The target is an NFACT RNA-binding domain-containing protein from a viral metagenome.

Target sequence: MSYKTEIKCIRGQNIIFYIGKCAAGNFDIIDLAEENDIWFHISNESSAHVIASIPENTDKKELKYIIKQGAILCKQHSRYKTSKQSTTIVFTKVKHVTKTTIPGTVIISEEKVVHI

Starting antibody Fv, numbered sequentially along each chain: VH: QVQLQQPGAELVKPGTSMKLSCKASGYTFTGFLMHWVKQRPGQGLEWIGMINPTLLTTKYNENFKSKATLTVDKSSSTAYMQFSSLTSEDSAVYYCVRELVPGKKKDKLNEYWGQGTTLTVSS VL: DIVLTQSPASLAVSLGQRATISCRASESLSLKDKNYLHWYQQKPGQPPKLLIFRASKLASGIPVRFSGSGSRTDFTLTINPVEADDVATYYCHQTVEFPLTFGSGTKLEIK

Structure prediction before any mutation:
Amino acid sequence: MSYKTEIKCIRGQNIIFYIGKCAAGNFDIIDLAEENDIWFHISNESSAHVIASIPENTDKKELKYIIKQGAILCKQHSRYKTSKQSTTIVFTKVKHVTKTTIPGTVIISEEKVVHI
Amino acid sequence: QVQLQQPGAELVKPGTSMKLSCKASGYTFTGFLMHWVKQRPGQGLEWIGMINPTLLTTKYNENFKSKATLTVDKSSSTAYMQFSSLTSEDSAVYYCVRELVPGKKKDKLNEYWGQGTTLTVSS
Amino acid sequence: DIVLTQSPASLAVSLGQRATISCRASESLSLKDKNYLHWYQQKPGQPPKLLIFRASKLASGIPVRFSGSGSRTDFTLTINPVEADDVATYYCHQTVEFPLTFGSGTKLEIK
């Protein structure tokens, strides 16, 4: 499989996360995502792409928890998985993620960060 | 007008470190990857590496990993390539390149090259 | 590393005729039915200019007399008709995997 699927129960709701396992998988999860889903990546380092599938009518409080879990998954699937130091995770909506002419490599905008 | 401004020539002594600049204008600097390419006189093209100016991720050709460091300054829209310990083998033309991004906008379908910096490493 | 072998190394073509330049890759450049092969023109004293991206797509501002074809490991740049302004060296370039690599070049002359 070019990507992995993980389901996390967050405040009583099952949230689906997609994790790219290779360059093709990092593009594949973008293709299957909806425009308001959230994309995650390690700052400053190559890493698996992670996408959180965002349910309709998700409020800001629920979104905050989903973003935290997505960032944790992004760190877990990176070289920093066992690091006790704070890791900076970049995230944005999938609609702000644009594929390049290099498989698995993207350009983003409207990015935000979270530290875990 | 998209422009990538590079110094035309640099003359340096062996063993020095230096930083080549590539000043971008006419577009959103963080919206595109920046690549660096080497060309020795009468020779083909050699990819050095690239930098993603938003994620600050880099990829290097293994042949340049110990020689070059790529950075950006977002506030000045400038990409840099820093050399460690120059030798005569580093004498070449160095290009910065803004990669195209596939899309509907005309300017995103263009790739832009700087005019190149001719680096001469000589005693 | 993916090696790109261009043939011929040089060619001479009469004005108004067709030029055909070949690029062969040591590994497939195809991923999910897209070919990550690009063509560049470099005139003397100038930086390279992108002509074709992803095997067959014309870059903005490039005349339609330039075209690209091929898939997987075998690719062709066609210039038809050749004009005097086309005297240059042509390079193929792959972006399917790191490190990104260029072909050795094909020099086009007018005979």

All structures and binding outcomes here are computational predictions, and none has been measured.

## VH position 57

What happens if we make VH Thr57→Ile in CDR-H2? Predicted affinity holds about level. Isoleucine keeps threonine's contacts with target Asn44 and Glu45 and also reaches His41, while VH Met50 loses target Ile102. The starting design remains our template, the best design so far.

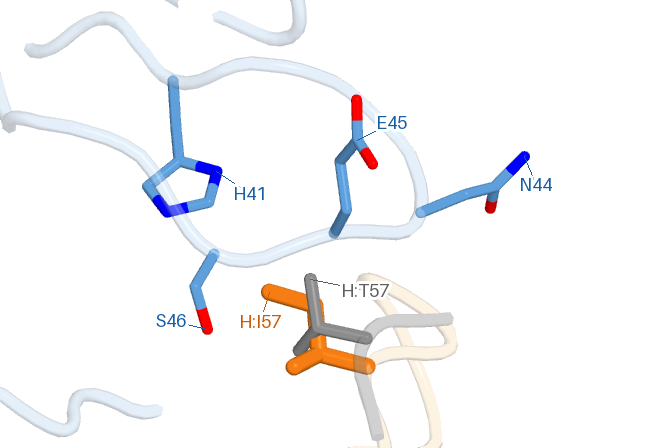
VH Thr57→Ile, with the old side chain gray, the new one orange, and target His41, Asn44, Glu45 and Ser46 blue. Throughout, dashed lines are the polar contacts of just the one model drawn; the text counts only contacts that most of the models share.

## CDR-H2 and CDR-H3 together

What about the combination VH Thr54→Ser/Thr57→Ile/Glu99→Asp/Leu100→Ala? Predicted affinity rises, and this mutant becomes the template. VH Ser54 trades contact with target Glu111 for Ile107 and gains a hydrogen bond to the Ile108 backbone. The shorter VH Asp99 still hydrogen-bonds to target Thr101 but loses its backbone and neighbouring Ile102, and VH Ala100 only grazes the Thr101 that leucine lay against. The new backbone bond may outweigh these losses, but no single replacement can be credited.

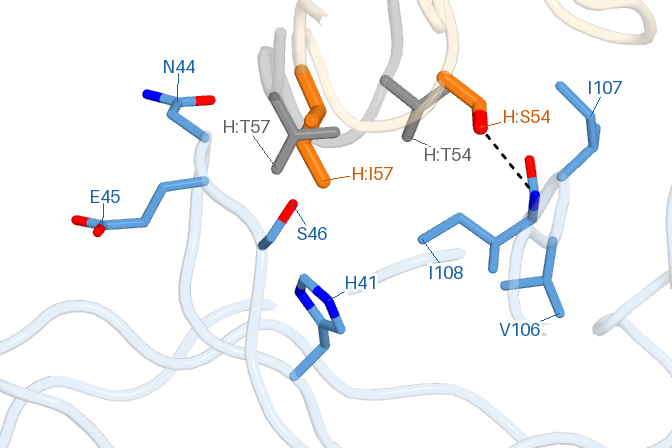
VH Thr54→Ser/Thr57→Ile with target Asn44, Glu45, Ile107 and Ile108.

## A hydroxyl in CDR-H1

Does VH Phe32→Tyr matter? It is predicted to be harmless but no help, so the template stays. Either ring only brushes target Ile107, probably leaving the added hydroxyl little to do.

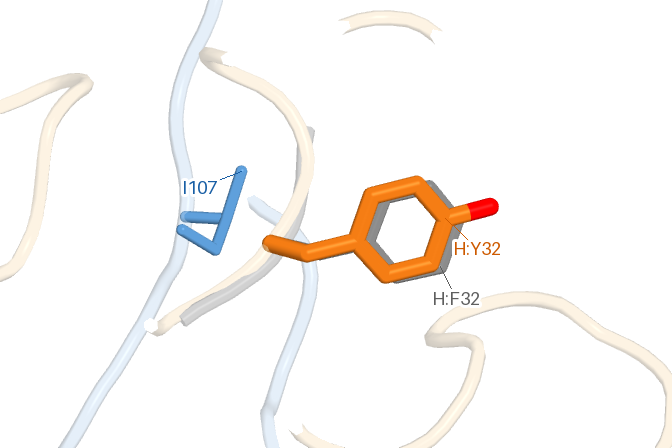
VH Phe32→Tyr near target Ile107.

## Replacements across the loops

How does VH Gly31→Ser/Ile57→Thr/Asp99→Glu fare with VL Val96→Leu? Predicted affinity falls, and we keep the template. VH Glu99 recovers the target Thr101 backbone and Ile102, but VH Lys59 loses its hydrogen bond to target Ser46. Contacts at the other replaced positions are unchanged. The lost bond may contribute, although this mutant cannot separate the causes.

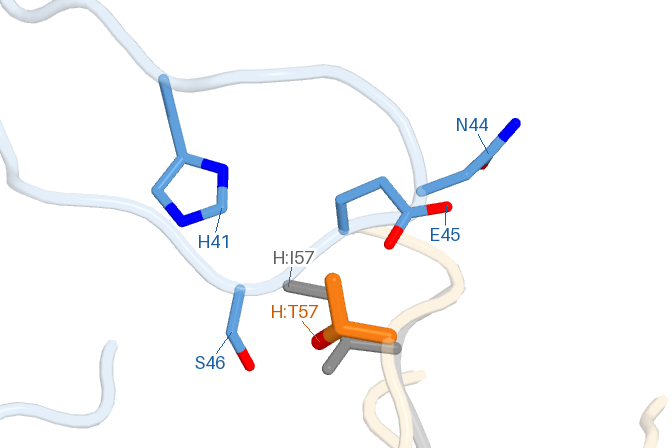
VH Ile57→Thr with target His41, Asn44, Glu45 and Ser46.

## The CDR-H3 proline

What would you expect from VH Pro102→Leu? The replacement is predicted to be helpful and joins the template. Leucine retains proline's contacts with target Thr100 and Thr101, adds Lys99, and forms a backbone-to-backbone hydrogen bond with that lysine. VL Phe53 also comes to rest against target Thr101. Unlike proline, leucine has a backbone NH and an unlocked main chain, which plausibly lets the loop fit this stretch more closely.

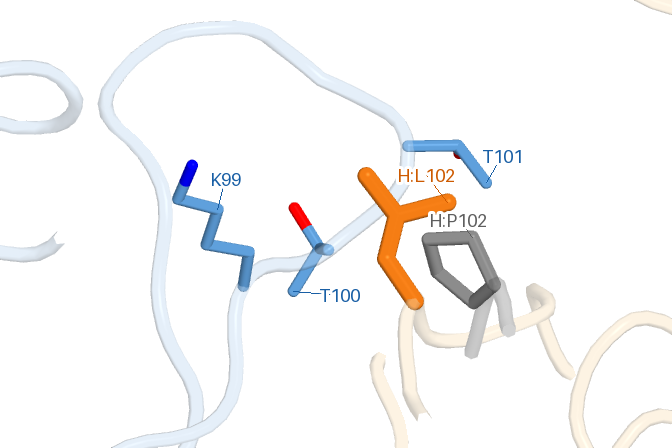
VH Pro102→Leu with target Lys99, Thr100 and Thr101.

## The CDR-L3 ring

And VL Phe98→Leu? Here predicted affinity falls, so phenylalanine stays. Its ring lies against target Ile102, whereas leucine finds no lasting contact in this mutant. VH Met50 picks up that isoleucine, but apparently cannot make up for the broad aromatic surface.

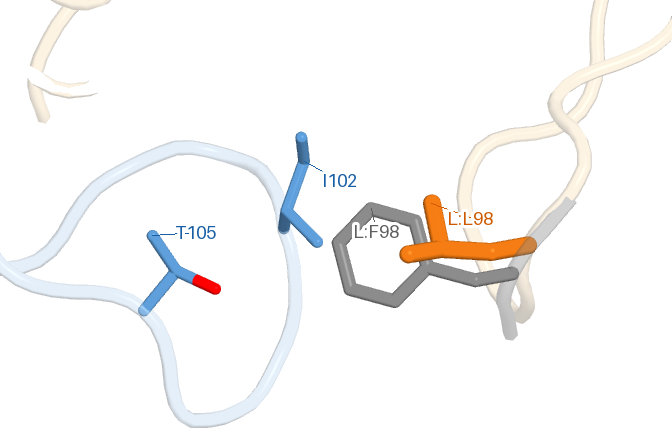
VL Phe98→Leu with target Ile102 and Thr105.

## CDR-L1 and CDR-L3 together

Suppose we try VL Leu31→Tyr/Phe98→Leu: what then? Predicted affinity falls steeply, and neither is kept. VL Tyr31 adds target Phe27 to leucine's partners, Ala24 and Pro103, and this time VL Leu98 does reach target Ile102. VH Met50 and Leu55 gain contacts too, while VL Phe53 loses target Thr101. These contacts do not explain so large a drop.

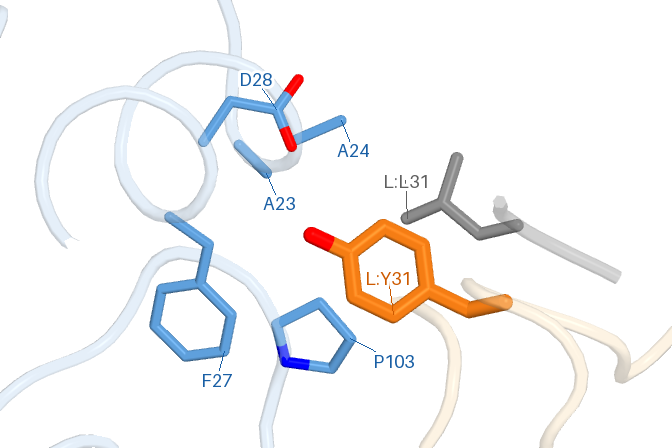
VL Leu31→Tyr with target Ala24, Phe27, Asp28 and Pro103.

## Neighbours in CDR-H3

Where does VH Val101→Met/Leu102→Gln take us? The pair is predicted to be harmful and is set aside. VH Met101 extends beyond valine's partner, target Thr98, to Thr100 and Ile107. VH Gln102 preserves the backbone bond to target Lys99, but both it and VL Phe53 lose target Thr101. Nonpolar packing around that threonine may matter more than methionine's extra reach.

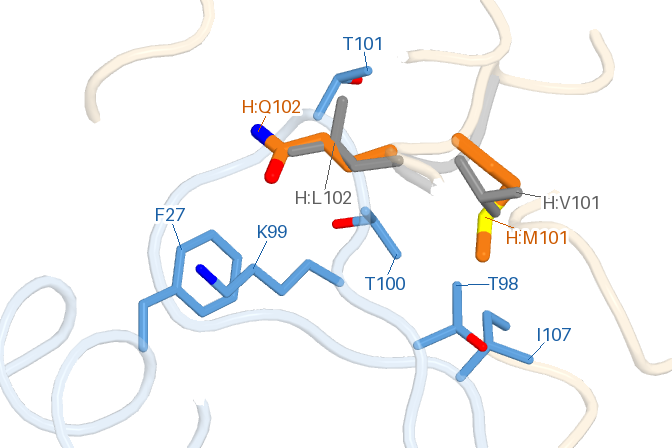
VH Val101→Met/Leu102→Gln with target Thr98, Lys99, Thr100, Thr101 and Ile107.

## Changing polarity and shape

What follows from VH Leu55→Asn/Asp99→Ile/Ala100→Ser with VL Leu31→Ile? Predicted affinity falls sharply, leaving the template unchanged. The mutant cannot be placed reliably on the target, so its contacts are unknown. In the template, VH Leu55 sits against target Trp39 and Ile108, and VH Asp99 hydrogen-bonds to target Thr101. Making the first polar and the second nonpolar could upset both sites.

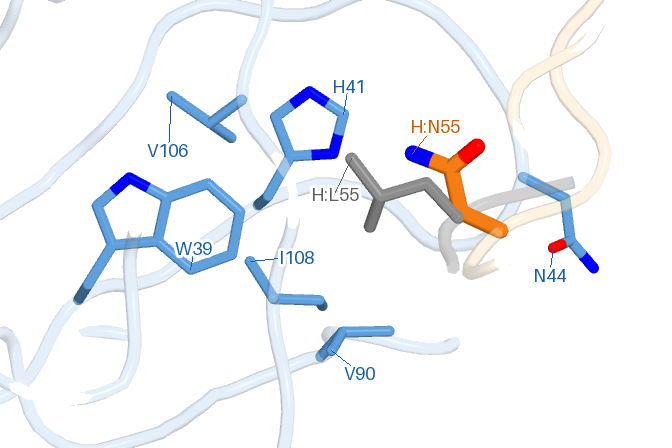
VH Leu55→Asn with target Trp39, His41, Val90 and Ile108.

## VH positions 58 and 108

What does VH Thr58→Ile/Lys108→Asp do? Predicted affinity rises, and both replacements enter the template. Neither position, in CDR-H2 and CDR-H3 respectively, holds a contact with the target before or after, so contacts offer no explanation. An effect on loop shape or overall charge is possible.

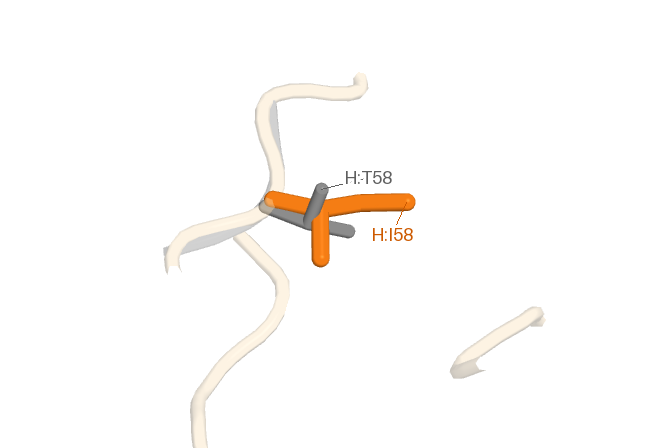
VH Thr58→Ile, with no target residue near enough to draw.

## CDR-H3 with CDR-L2

How about VH Asp99→Asn/Leu102→Val/Lys104→Arg with VL Arg54→Phe? Together they are predicted to be harmful, and none is retained. VH Arg104 bonds to the backbone of target Ile30 and Ala33, where lysine only skimmed Ile30. VL Phe54 makes fuller contact with target Thr101, and VH Asn99 keeps the hydrogen bond there. However, VH Val102 and VL Phe53 lose that threonine. This loss, or the removal of aspartate's charge, may outweigh the gains.

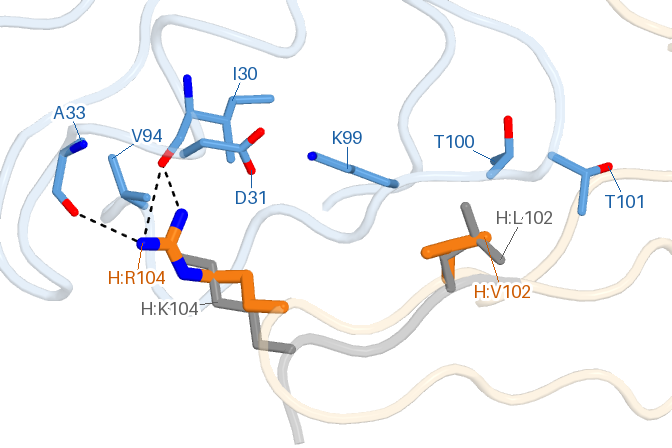
VH Leu102→Val/Lys104→Arg with target Ile30, Ala33, Lys99, Thr100 and Thr101.

## VH position 99

What if VH Asp99→His is the only replacement? Predicted affinity falls a long way, so aspartate stays. Its hydrogen bond to target Thr101 gives way to glancing contact with Thr101 and Ile102, and new backbone bonds elsewhere do not compensate. The bulky ring probably cannot take up the same bonding geometry.

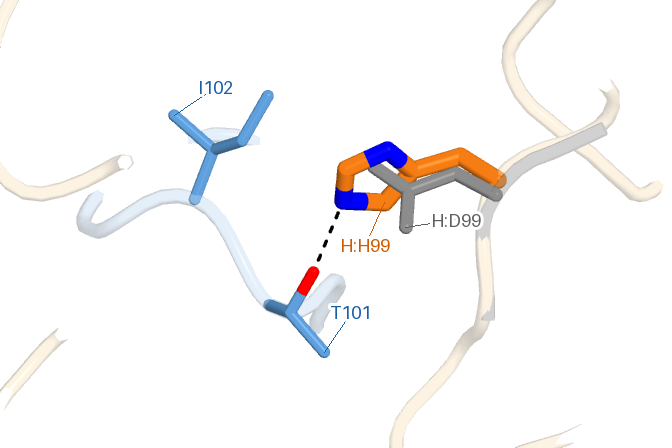
VH Asp99→His with target Thr101 and Ile102.

## CDR-H2 with CDR-L1

Which way does VH Leu55→Phe/Leu56→Phe with VL Leu31→Pro/Lys32→Ser go? This set is predicted to be very harmful, and the template stands. VH Phe55 adds target His41 and Val90, but VH Ser54 loses its packing against target Ile108, and VH Phe56 remains peripheral. VL Pro31 gives up target Pro103, and VL Ser32 cannot form lysine's salt bridge with target Asp28. The CDR-L1 losses are plausible causes, though untested on their own.

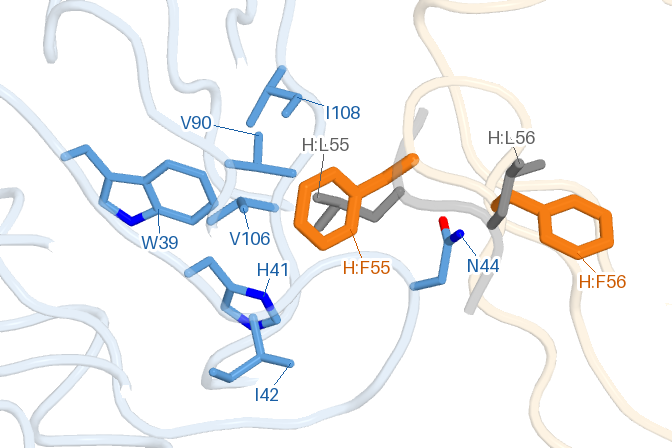
VH Leu55→Phe/Leu56→Phe with target Trp39, His41, Asn44, Val90 and Ile108.

## CDR-H1 with CDR-H2

What is your guess for VH Thr30→Val/Asn52→Ser? Predicted affinity falls greatly, and the mutant is dropped. VH position 30 hardly meets target Ile107 either way. VH Asn52, however, hydrogen-bonds to the target Val106 backbone, and serine loses that bond, while VH Ser54 slips off target Ile107. Serine's shorter reach is the likelier cause.

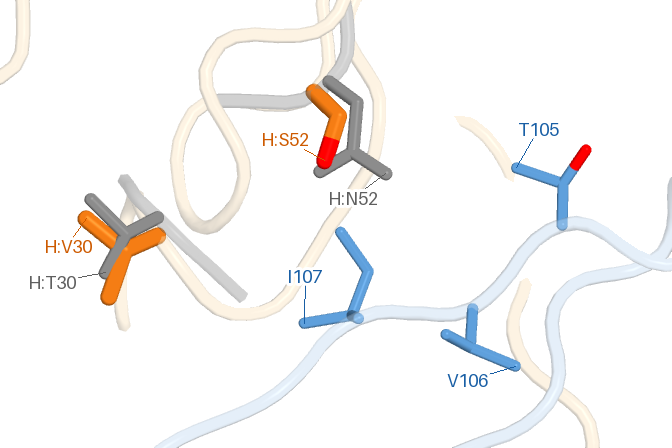
VH Thr30→Val/Asn52→Ser with target Thr105, Val106 and Ile107.

## What the predictions favor

The best design carries VH Thr54→Ser/Thr57→Ile/Thr58→Ile/Glu99→Asp/Leu100→Ala/Pro102→Leu/Lys108→Asp, with VL unchanged. Its interface is modelled with confidence, and its predicted affinity is far above that of the start.

Final sequence: VH: QVQLQQPGAELVKPGTSMKLSCKASGYTFTGFLMHWVKQRPGQGLEWIGMINPSLLIIKYNENFKSKATLTVDKSSSTAYMQFSSLTSEDSAVYYCVRDAVLGKKKDDLNEYWGQGTTLTVSS VL: DIVLTQSPASLAVSLGQRATISCRASESLSLKDKNYLHWYQQKPGQPPKLLIFRASKLASGIPVRFSGSGSRTDFTLTINPVEADDVATYYCHQTVEFPLTFGSGTKLEIK

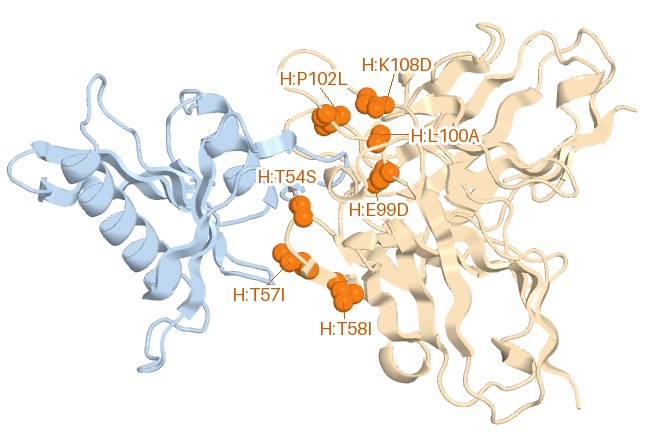
The final complex, with the target pale blue, the binder pale orange and side chains that differ from the start as orange spheres.

So what does this target want? The predictions favor a close fit around its Lys99 to Ile102 stretch. Single replacements support leucine at VH 102, which combines backbone bonding with nonpolar reach, a compact hydrogen-bond acceptor such as aspartate at VH 99, and an aromatic ring at VL 98.

With less certainty, because the replacements came in groups, they favor polar VH Asn52 and Ser54 bonding to the backbone of target Val106 and Ile108, nonpolar VH Leu55 against target Trp39, VL Leu31 against target Ala24 and Pro103, and positive VL Lys32 opposite target Asp28. VH Ile58 and Asp108 are favored as a pair, for reasons the contacts do not reveal.

The predictions argue against proline at VH 102, histidine at VH 99, leucine at VL 98, and trading established hydrogen bonds or the salt bridge for extra contacts elsewhere.